Q: What is the target, and where does the binder sit?

A: It is the galactitol-specific PTS system IIB component from Tetragenococcus. The site spans a glycine-rich loop, the helix following it and a neighbouring patch. Every structure and change in binding here is predicted, not measured.

Q: The target sequence is MSNKTIKIFVACGSGIATSTLVQEKVKKFFTEETDIKPVITKGNLNQIGSQDNKVDLILVTSSYKKDTKSPIIQVTNLISGVNEEKTKKEILAKSEELAK

The starting 87-residue minibinder is SNTQEAAIEEAAAEMAGGEITMSKLSKAIMKINGLSEDEMEEVRNLMTDDQWDRILKLKAANAGKSAKPVLREYNRIVNEVLAELRS

Computed backbone of the complex, before any changes:
């Protein structure tokens, strides 16, 4: 079995619409571009500290300045729709690295 | 300004009859404010989740209608962020 799973925490402020959009796009990126299976949990920025040791990758919808053990990627490009390819490539490259 | 309102009306008219997408909205906002992709990235990185959520909710509420209210609010937010960057 060559399928790898990566656990992703999507951290948002208050917005159901922002987190839903990010989740939908990220699922699509993985389905279309890789065999890695993403397991996505959504929550707010206050939960990053408790999630840091439980997930492989953290995606944030706004600026987050505290240190974390897991990598963080800011994904506002996926919300704005401008320069999405840059963010898609960053997510997929990091996920490939983490799934090794 | 009156110039930006005219540009908003033009952009909304160009979107009429089609799907209102965030990509179209963001490209219109860049054009209205004369922003490069780098400048828009800077603005985007300073916008809060609450500001994005307001835009997304307005987009959903105006599905199948005019993009004008969405563009007005998005533009208002971008101008606030630009003012902060330039202060």
């Amino acid at each position: 079995m060559s399928n790898k799973t990566i656990k992703i925490f999507v951290a948002c402020g208050s917005g159901i619409a922002t987190s839903t959009l990010v989740q939908e796009k990220v699922k699509k990126f993985f389905t279309e571009e890789t065999d890695i299976k993403p397991v996505i949990t959504k929550g707010n920025l206050n939960q990053i500290g408790s999630q840091d040791n439980k997930v492989d990758l953290i995606l944030v919808t706004s600026s987050y300045k505290k240190d974390t053990k897991s990598p963080i990627i800011q994904v506002t490009n996926l919300i704005s729709g401008v320069n999405e390819e840059k963010t898609k490539k960053e997510i997929l490259a990091k996920s490939e690295e983490l799934a090794k | 300004s009156n110039t930006q309102e005219a540009a908003i009306e033009e952009a909304a008219a160009e979107m009429a009859g089609g799907e209102i997408t965030m990509s179209k909205l963001s490209k219109a906002i860049m054009k209205i404010n004369g922003l490069s992709e780098d400048e828009m990235e800077e603005v985007r990185n300073l916008m809060t989740d609450d500001q994005w959520d307001r835009i997304l909710k307005l987009k959903a509420a105006n599905a199948g209608k005019s993009a004008k209210p969405v563009l007005r609010e998005y533009n208002r937010i971008v101008n606030e962020v630009l003012a902060e960057l330039r202060s």

How do they meet?

A: The binder's fourth helix lies along target residues C12 to L21 and also reaches I79 and S80. Its second and third helices face the target between Q74 and K86. Each step is compared with the parent sequence, the best design up to that point.

Q: Tighter or looser binding after M30V+N45F+L56Q?

A: Much looser, by prediction, with no reliable pose. In the parent, binder M30 has no steady contact, N45 rests against target Q74, and L56 lies against target A17, T18 and L21. Polar glutamine plausibly suits that largely nonpolar patch poorly, but the three substitutions cannot be separated.

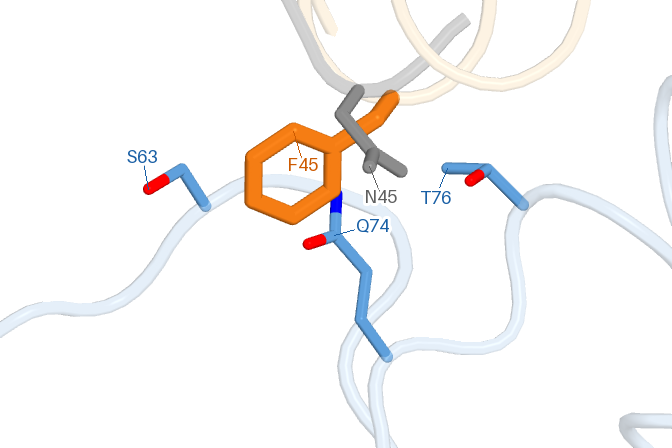
N45F, overlaid on the parent's pose, near target S63, Q74 and T76, with the old side chain gray, the new one orange and target residues blue. Dashes in these pictures mark polar contacts in a single prediction; the description keeps to bonds found in a majority of the models.

Q: Does L56W make this a better binder?

A: No, a worse one in the prediction, and its placement is uncertain. Tryptophan keeps the position hydrophobic, but its broad ring may not fit where leucine meets target A17, T18 and L21.

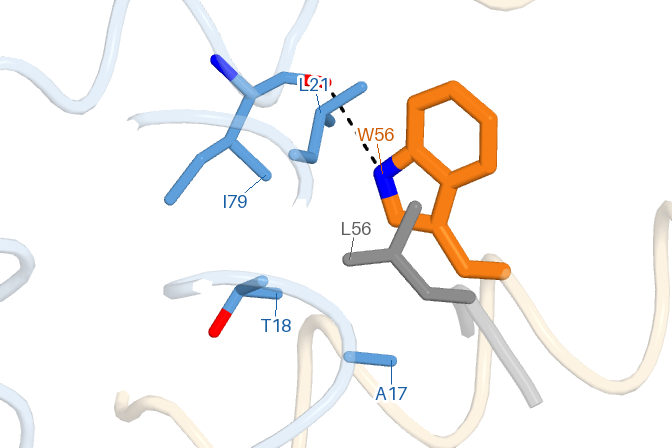
L56W beside target A17, T18, L21 and I79.

Q: What is the binding outcome of S26Q+W52S+D53S?

A: A large predicted reduction, with no dependable pose. Binder S26 hydrogen-bonds to the backbone of target S80, W52 covers target I79 and S80, and D53 bonds to the backbone of target A17. The serines give up a large nonpolar surface and a charge, and either loss could matter.

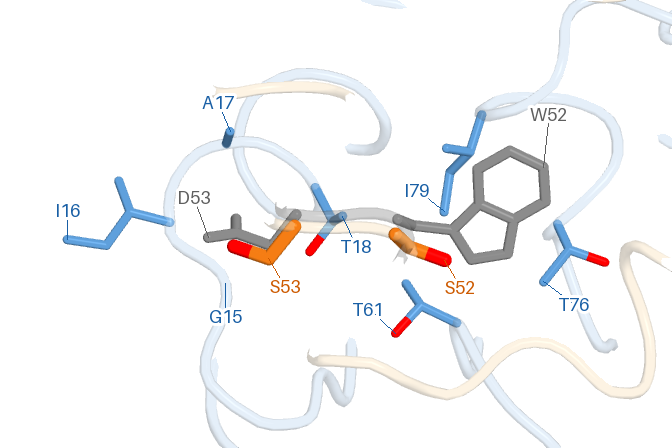
W52S+D53S, overlaid on the parent's pose, near target G15 to T18, T61, T76 and I79.

Q: Would swapping the parent sequence for S23D+S26E+R44E improve our hit?

A: No, it is a predicted setback, and the pose is unresolved. Binder S23 only grazes target S80 and G81, S26 bonds to the S80 backbone, and R44 hydrogen-bonds to target N77. Three new acids around one largely uncharged patch may be hard to accommodate.

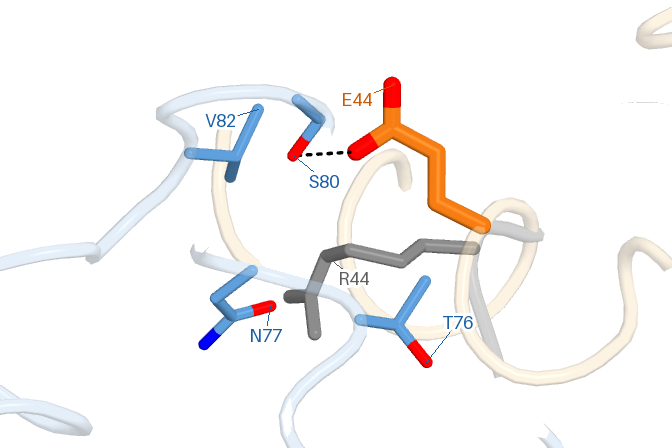
R44E near target T76, N77, S80 and V82.

Q: With R44E+N45D+L56Q, would the binder hold on more firmly?

A: No, far less firmly, the prediction says, and it finds no convincing pose. The substitutions affect binder R44's bond to target N77, N45's contact with target Q74 and L56's nonpolar packing. Each of the three has now appeared only in combinations, so the cause stays open.

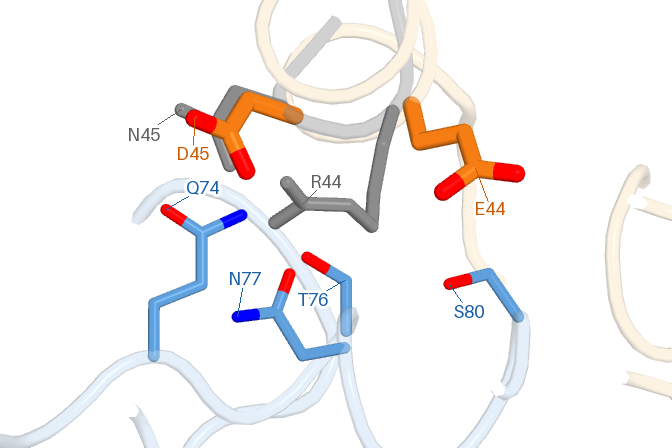
R44E+N45D, overlaid on the parent's pose, near target Q74, T76, N77 and S80.

Q: Tell me plainly whether S26N+D49Q helps or harms binding.

A: It harms predicted binding greatly, leaving the pose in doubt. Binder D49 hydrogen-bonds to the backbone of target G13, S14 and G15, and to target T18 and T61. Glutamine may be too long for that loop, though S26N also alters the side chain bonded to target S80.

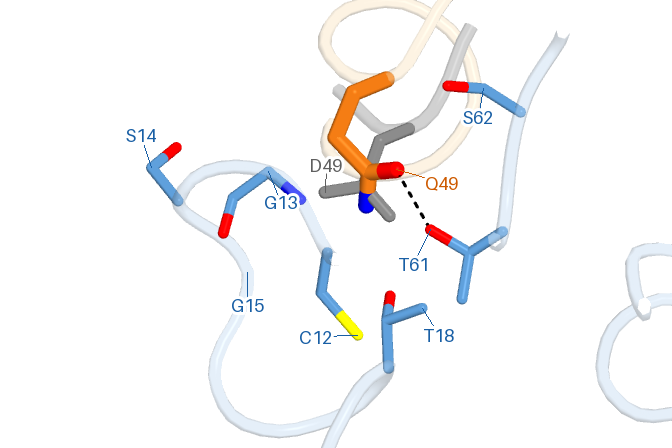
D49Q beside target C12 to G15, T18, T61 and S62.

Q: Tighter or looser after S23K?

A: Neither, really, as predicted. Binder S23 skims target S80 and G81, whereas lysine settles against G81. This position at the rim seems to have room for a long side chain without profiting from it, so the parent sequence stays.

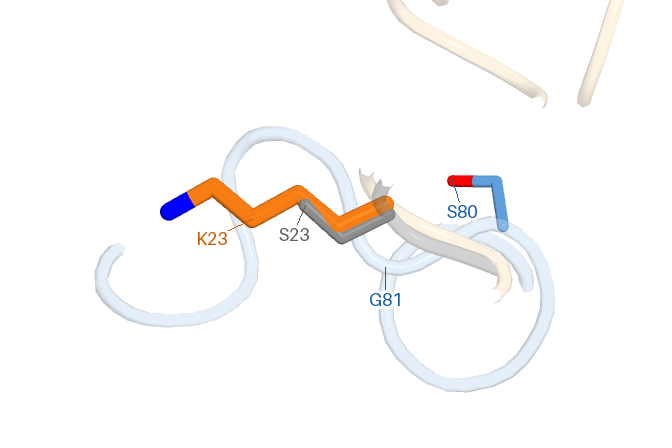
S23K beside target S80 and G81.

Q: Does M30K+E41R+D49T make a better binder?

A: Yes, it does in the prediction, and it becomes the parent sequence. Binder position 30 has no steady contact either way, and R41 loses E41's salt bridge to target K86. Binder T49 touches target C12 and T18 and keeps the bond to T61, but gives up those to the loop backbone and T18.

Elsewhere, binder R44 trades its bond to target N77 for contact with V82, W52 gains target T76, and D53 packs against target A17. That added packing may offset the lost bonds, but no single substitution can be credited.

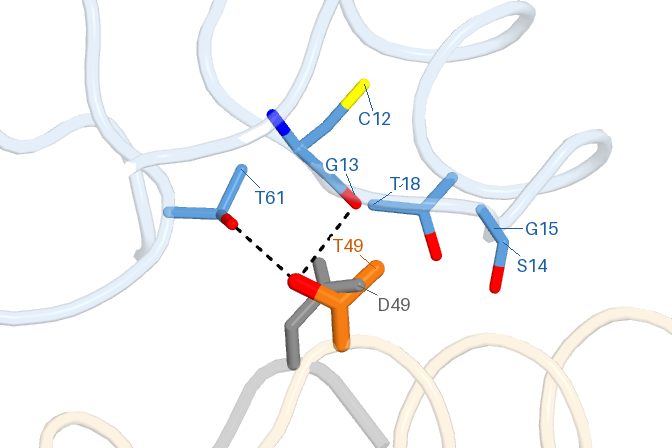
D49T beside target C12 to G15, T18 and T61.

Q: What comes of N45D+D50A+Y74F?

A: A steep drop in predicted binding, without a trustworthy pose. In this parent, binder N45 hydrogen-bonds to target T76, while D50 and Y74 only brush target S14 and S80, respectively. Aspartate lacks asparagine's hydrogen-bond donor, which makes N45D a suspect, though it is not tested alone.

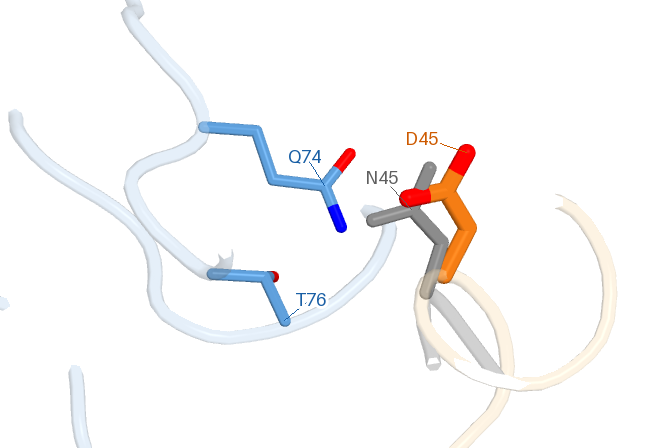
N45D beside target Q74 and T76.

Q: Would moving to R41E improve our hit?

A: Yes, a predicted improvement, and it is carried forward. Binder R41 has no steady contact, while the restored glutamate lightly touches target K86. An acid probably suits that lysine's neighbourhood better than another positive charge. This suggests the earlier gain comes despite E41R.

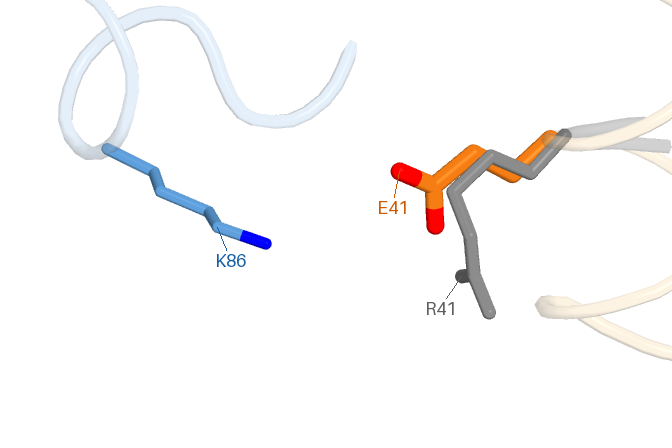
R41E near target K86.

Q: Would D50Y+D53S+L56M give a firmer hold?

A: No, a much weaker one is expected, and no pose is convincing. Binder D53 now bonds to the backbone of target I16, A17 and T18, at the start of a helix, where exposed amide groups welcome a negative charge. Serine would probably serve less well there. However, binder D50, near target S14, and L56, against target L21, change too.

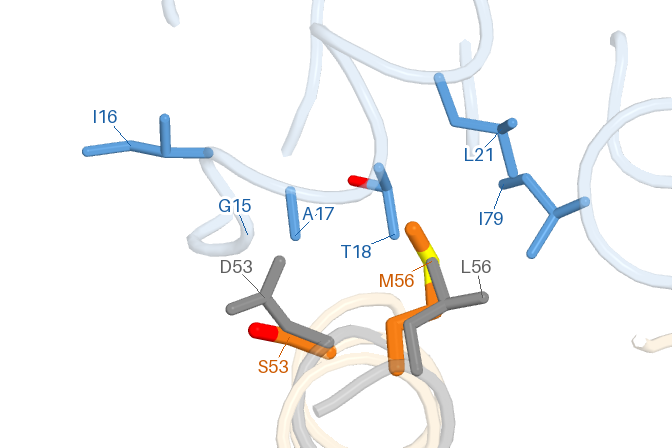
D53S+L56M beside target G15 to T18, L21 and I79.

Q: Does L56M alone help or harm?

A: It harms predicted binding severely, with the pose again unresolved. Methionine is hydrophobic and similar in size, but unbranched and more flexible, so target A17, T18 and L21 seem to favor leucine's particular shape. This substitution could explain the previous step's loss by itself.

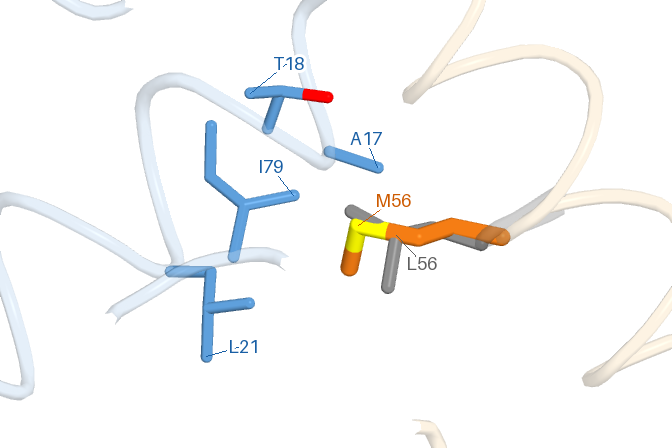
L56M beside target A17, T18, L21 and I79.

Q: Tighter or looser after L56N?

A: Far looser in the prediction, with no settled placement. Asparagine branches much as leucine does, but offers a polar amide to target A17, T18 and L21. Taken with methionine and tryptophan, this suggests that both shape and nonpolar character matter.

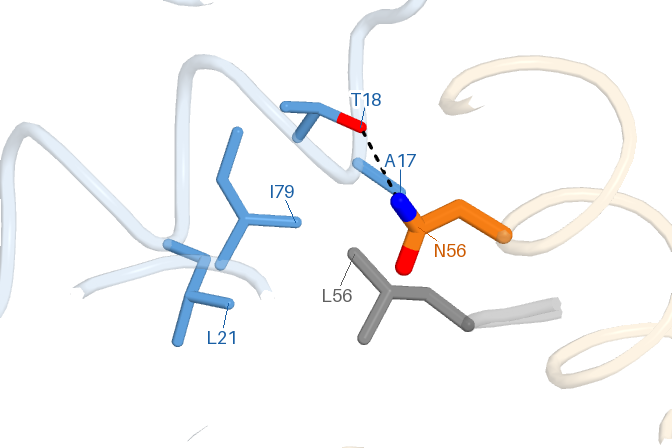
L56N beside target A17, T18, L21 and I79.

Q: Does S23F+D53R make a better binder?

A: No, a far worse one by prediction, and its pose is unreliable. Binder S23 sits against target G81, and D53 caps the target helix beginning at I16. Arginine brings bulk and the opposite charge to that helix end, a likely cause, although the phenylalanine may contribute.

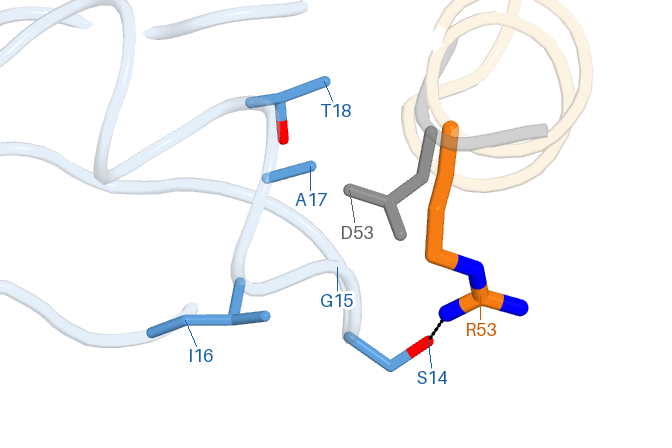
D53R beside target S14 to T18.

Q: What is the binding outcome of R44A+T49D?

A: A predicted improvement, and this becomes the parent sequence. Binder R44 lies against target V82, whereas alanine only skims target T76 and S80. The restored binder D49 keeps the bond to target T61 and adds bonds to T18 and the G15 backbone, while binder D53 lets go of its bonds to T18.

Binder E41 also gains hydrogen bonds to target N77 and N83. Removing arginine may clear its way, but the two substitutions share the credit.

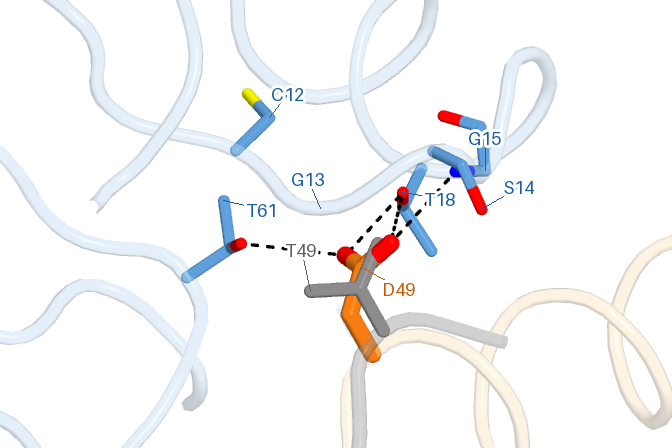
T49D beside target C12 to G15, T18 and T61.

Q: Would switching to T3E+K30M+E84A improve our hit?

A: No, the predicted change is lateral, and the parent sequence stays. Binder positions 3 and 84 have no steady contact before or after. Binder M30 just reaches target V82 and E41 loses its packing against target N83, apparently with little net effect.

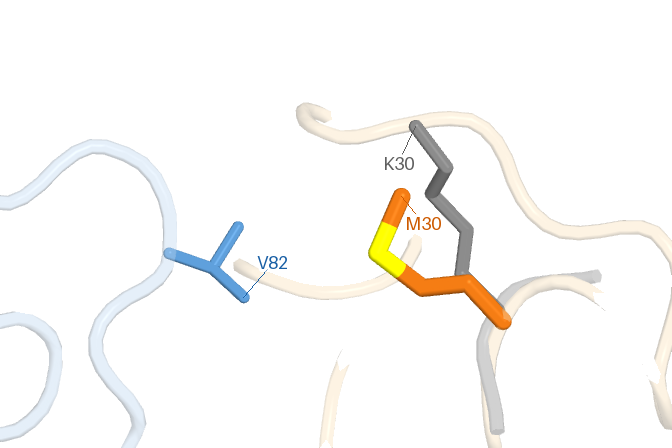
K30M near target V82.

Q: Would the binder hold more firmly with T3E+E9D?

A: No, about as firmly as before, by prediction, so neither is kept. Binder position 3 is in a loop and position 9 in the first helix, and neither steadily touches the target with either side chain.

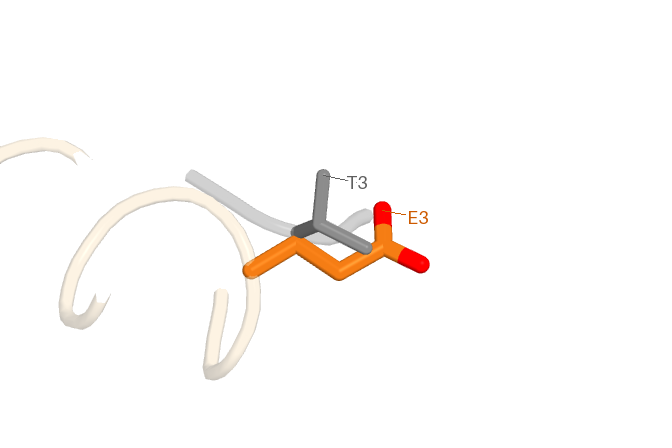
T3E, with no target residue close enough to be drawn.

Q: Plainly, does S26F+Y74H help or harm?

A: It harms predicted binding by a wide margin. Binder F26 meets target V82 but cannot make serine's hydrogen bond to the S80 backbone, and H74 loses tyrosine's faint touch on S80. Binder M22 also leaves target S80, while E41 gains contact with V82. New packing seems a poor trade for the hold on S80, though neither substitution is isolated.

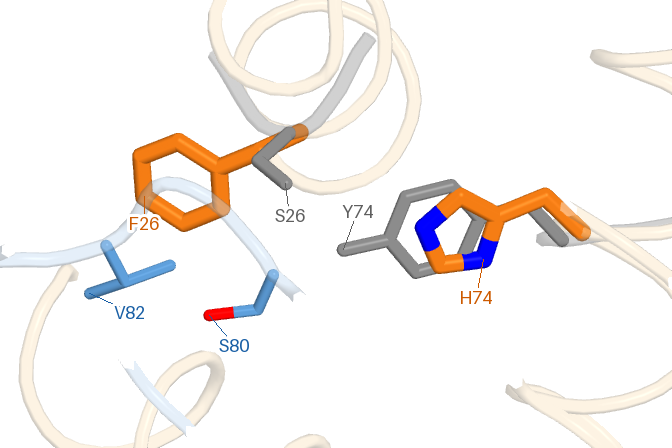
S26F+Y74H near target S80 and V82.

Q: Tighter or looser after E37L+A44L+D49E?

A: Looser, in the prediction. Binder position 37 shifts from target V82 to N83, and L44 now meets V82. Binder E49 keeps the bonds to target T18 and T61 but loses the one to the G15 backbone, and binder D53 loses its bonds to the I16 and A17 backbone. The longer acid may push the binder's fourth helix out of place, though the leucines could share the blame.

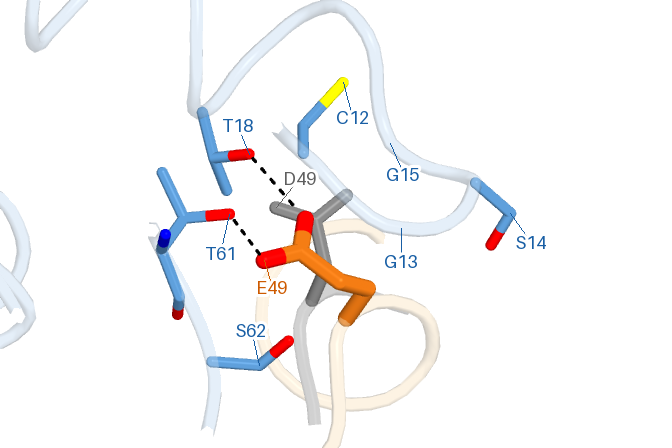
D49E beside target C12 to G15, T18, T61 and S62.

Q: Which design is best overall?

A: The one reached with R44A+T49D: SNTQEAAIEEAAAEMAGGEITMSKLSKAIKKINGLSEDEMEEVANLMTDDQWDRILKLKAANAGKSAKPVLREYNRIVNEVLAELRS

It is predicted to bind far better than the start, with a confidently modelled interface. Since binder positions 41 and 49 return to their original residues, the net change is just M30K+R44A. Position 30 reverts with little effect in one combination, which points toward R44A without isolating it.

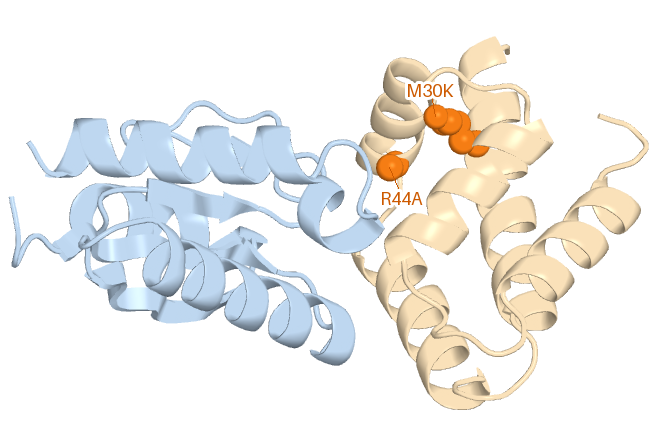
The final complex, with the target pale blue, the binder pale orange and side chains that differ from the start as orange spheres.

Q: What does this target want from a binder?

A: The predictions favor leucine at binder position 56, against target A17, T18 and L21, where tryptophan, methionine and asparagine each lose ground alone. They also favor an acid over arginine at binder position 41, near target N77, N83 and K86.

The remaining evidence comes from contacts and combined substitutions. At binder position 49, a short hydrogen-bonding side chain suits target T18 and T61: aspartate also reaches the loop backbone and threonine is workable, while the longer glutamine and glutamate appear only in weaker designs. Binder D53 caps the target helix at I16 and A17, and W52 covers target I79 and S80. A small polar S26 bonds to the target's S80 backbone with M22 alongside, N45 engages target Q74 and T76, and binder E37 and M40 rest against target V82.

The predictions lean toward a small residue at binder position 44, and away from bulk at 26 or a positive charge at 53. They show little response to the substitutions tried at binder positions 3, 9 and 84, or to lysine at 23.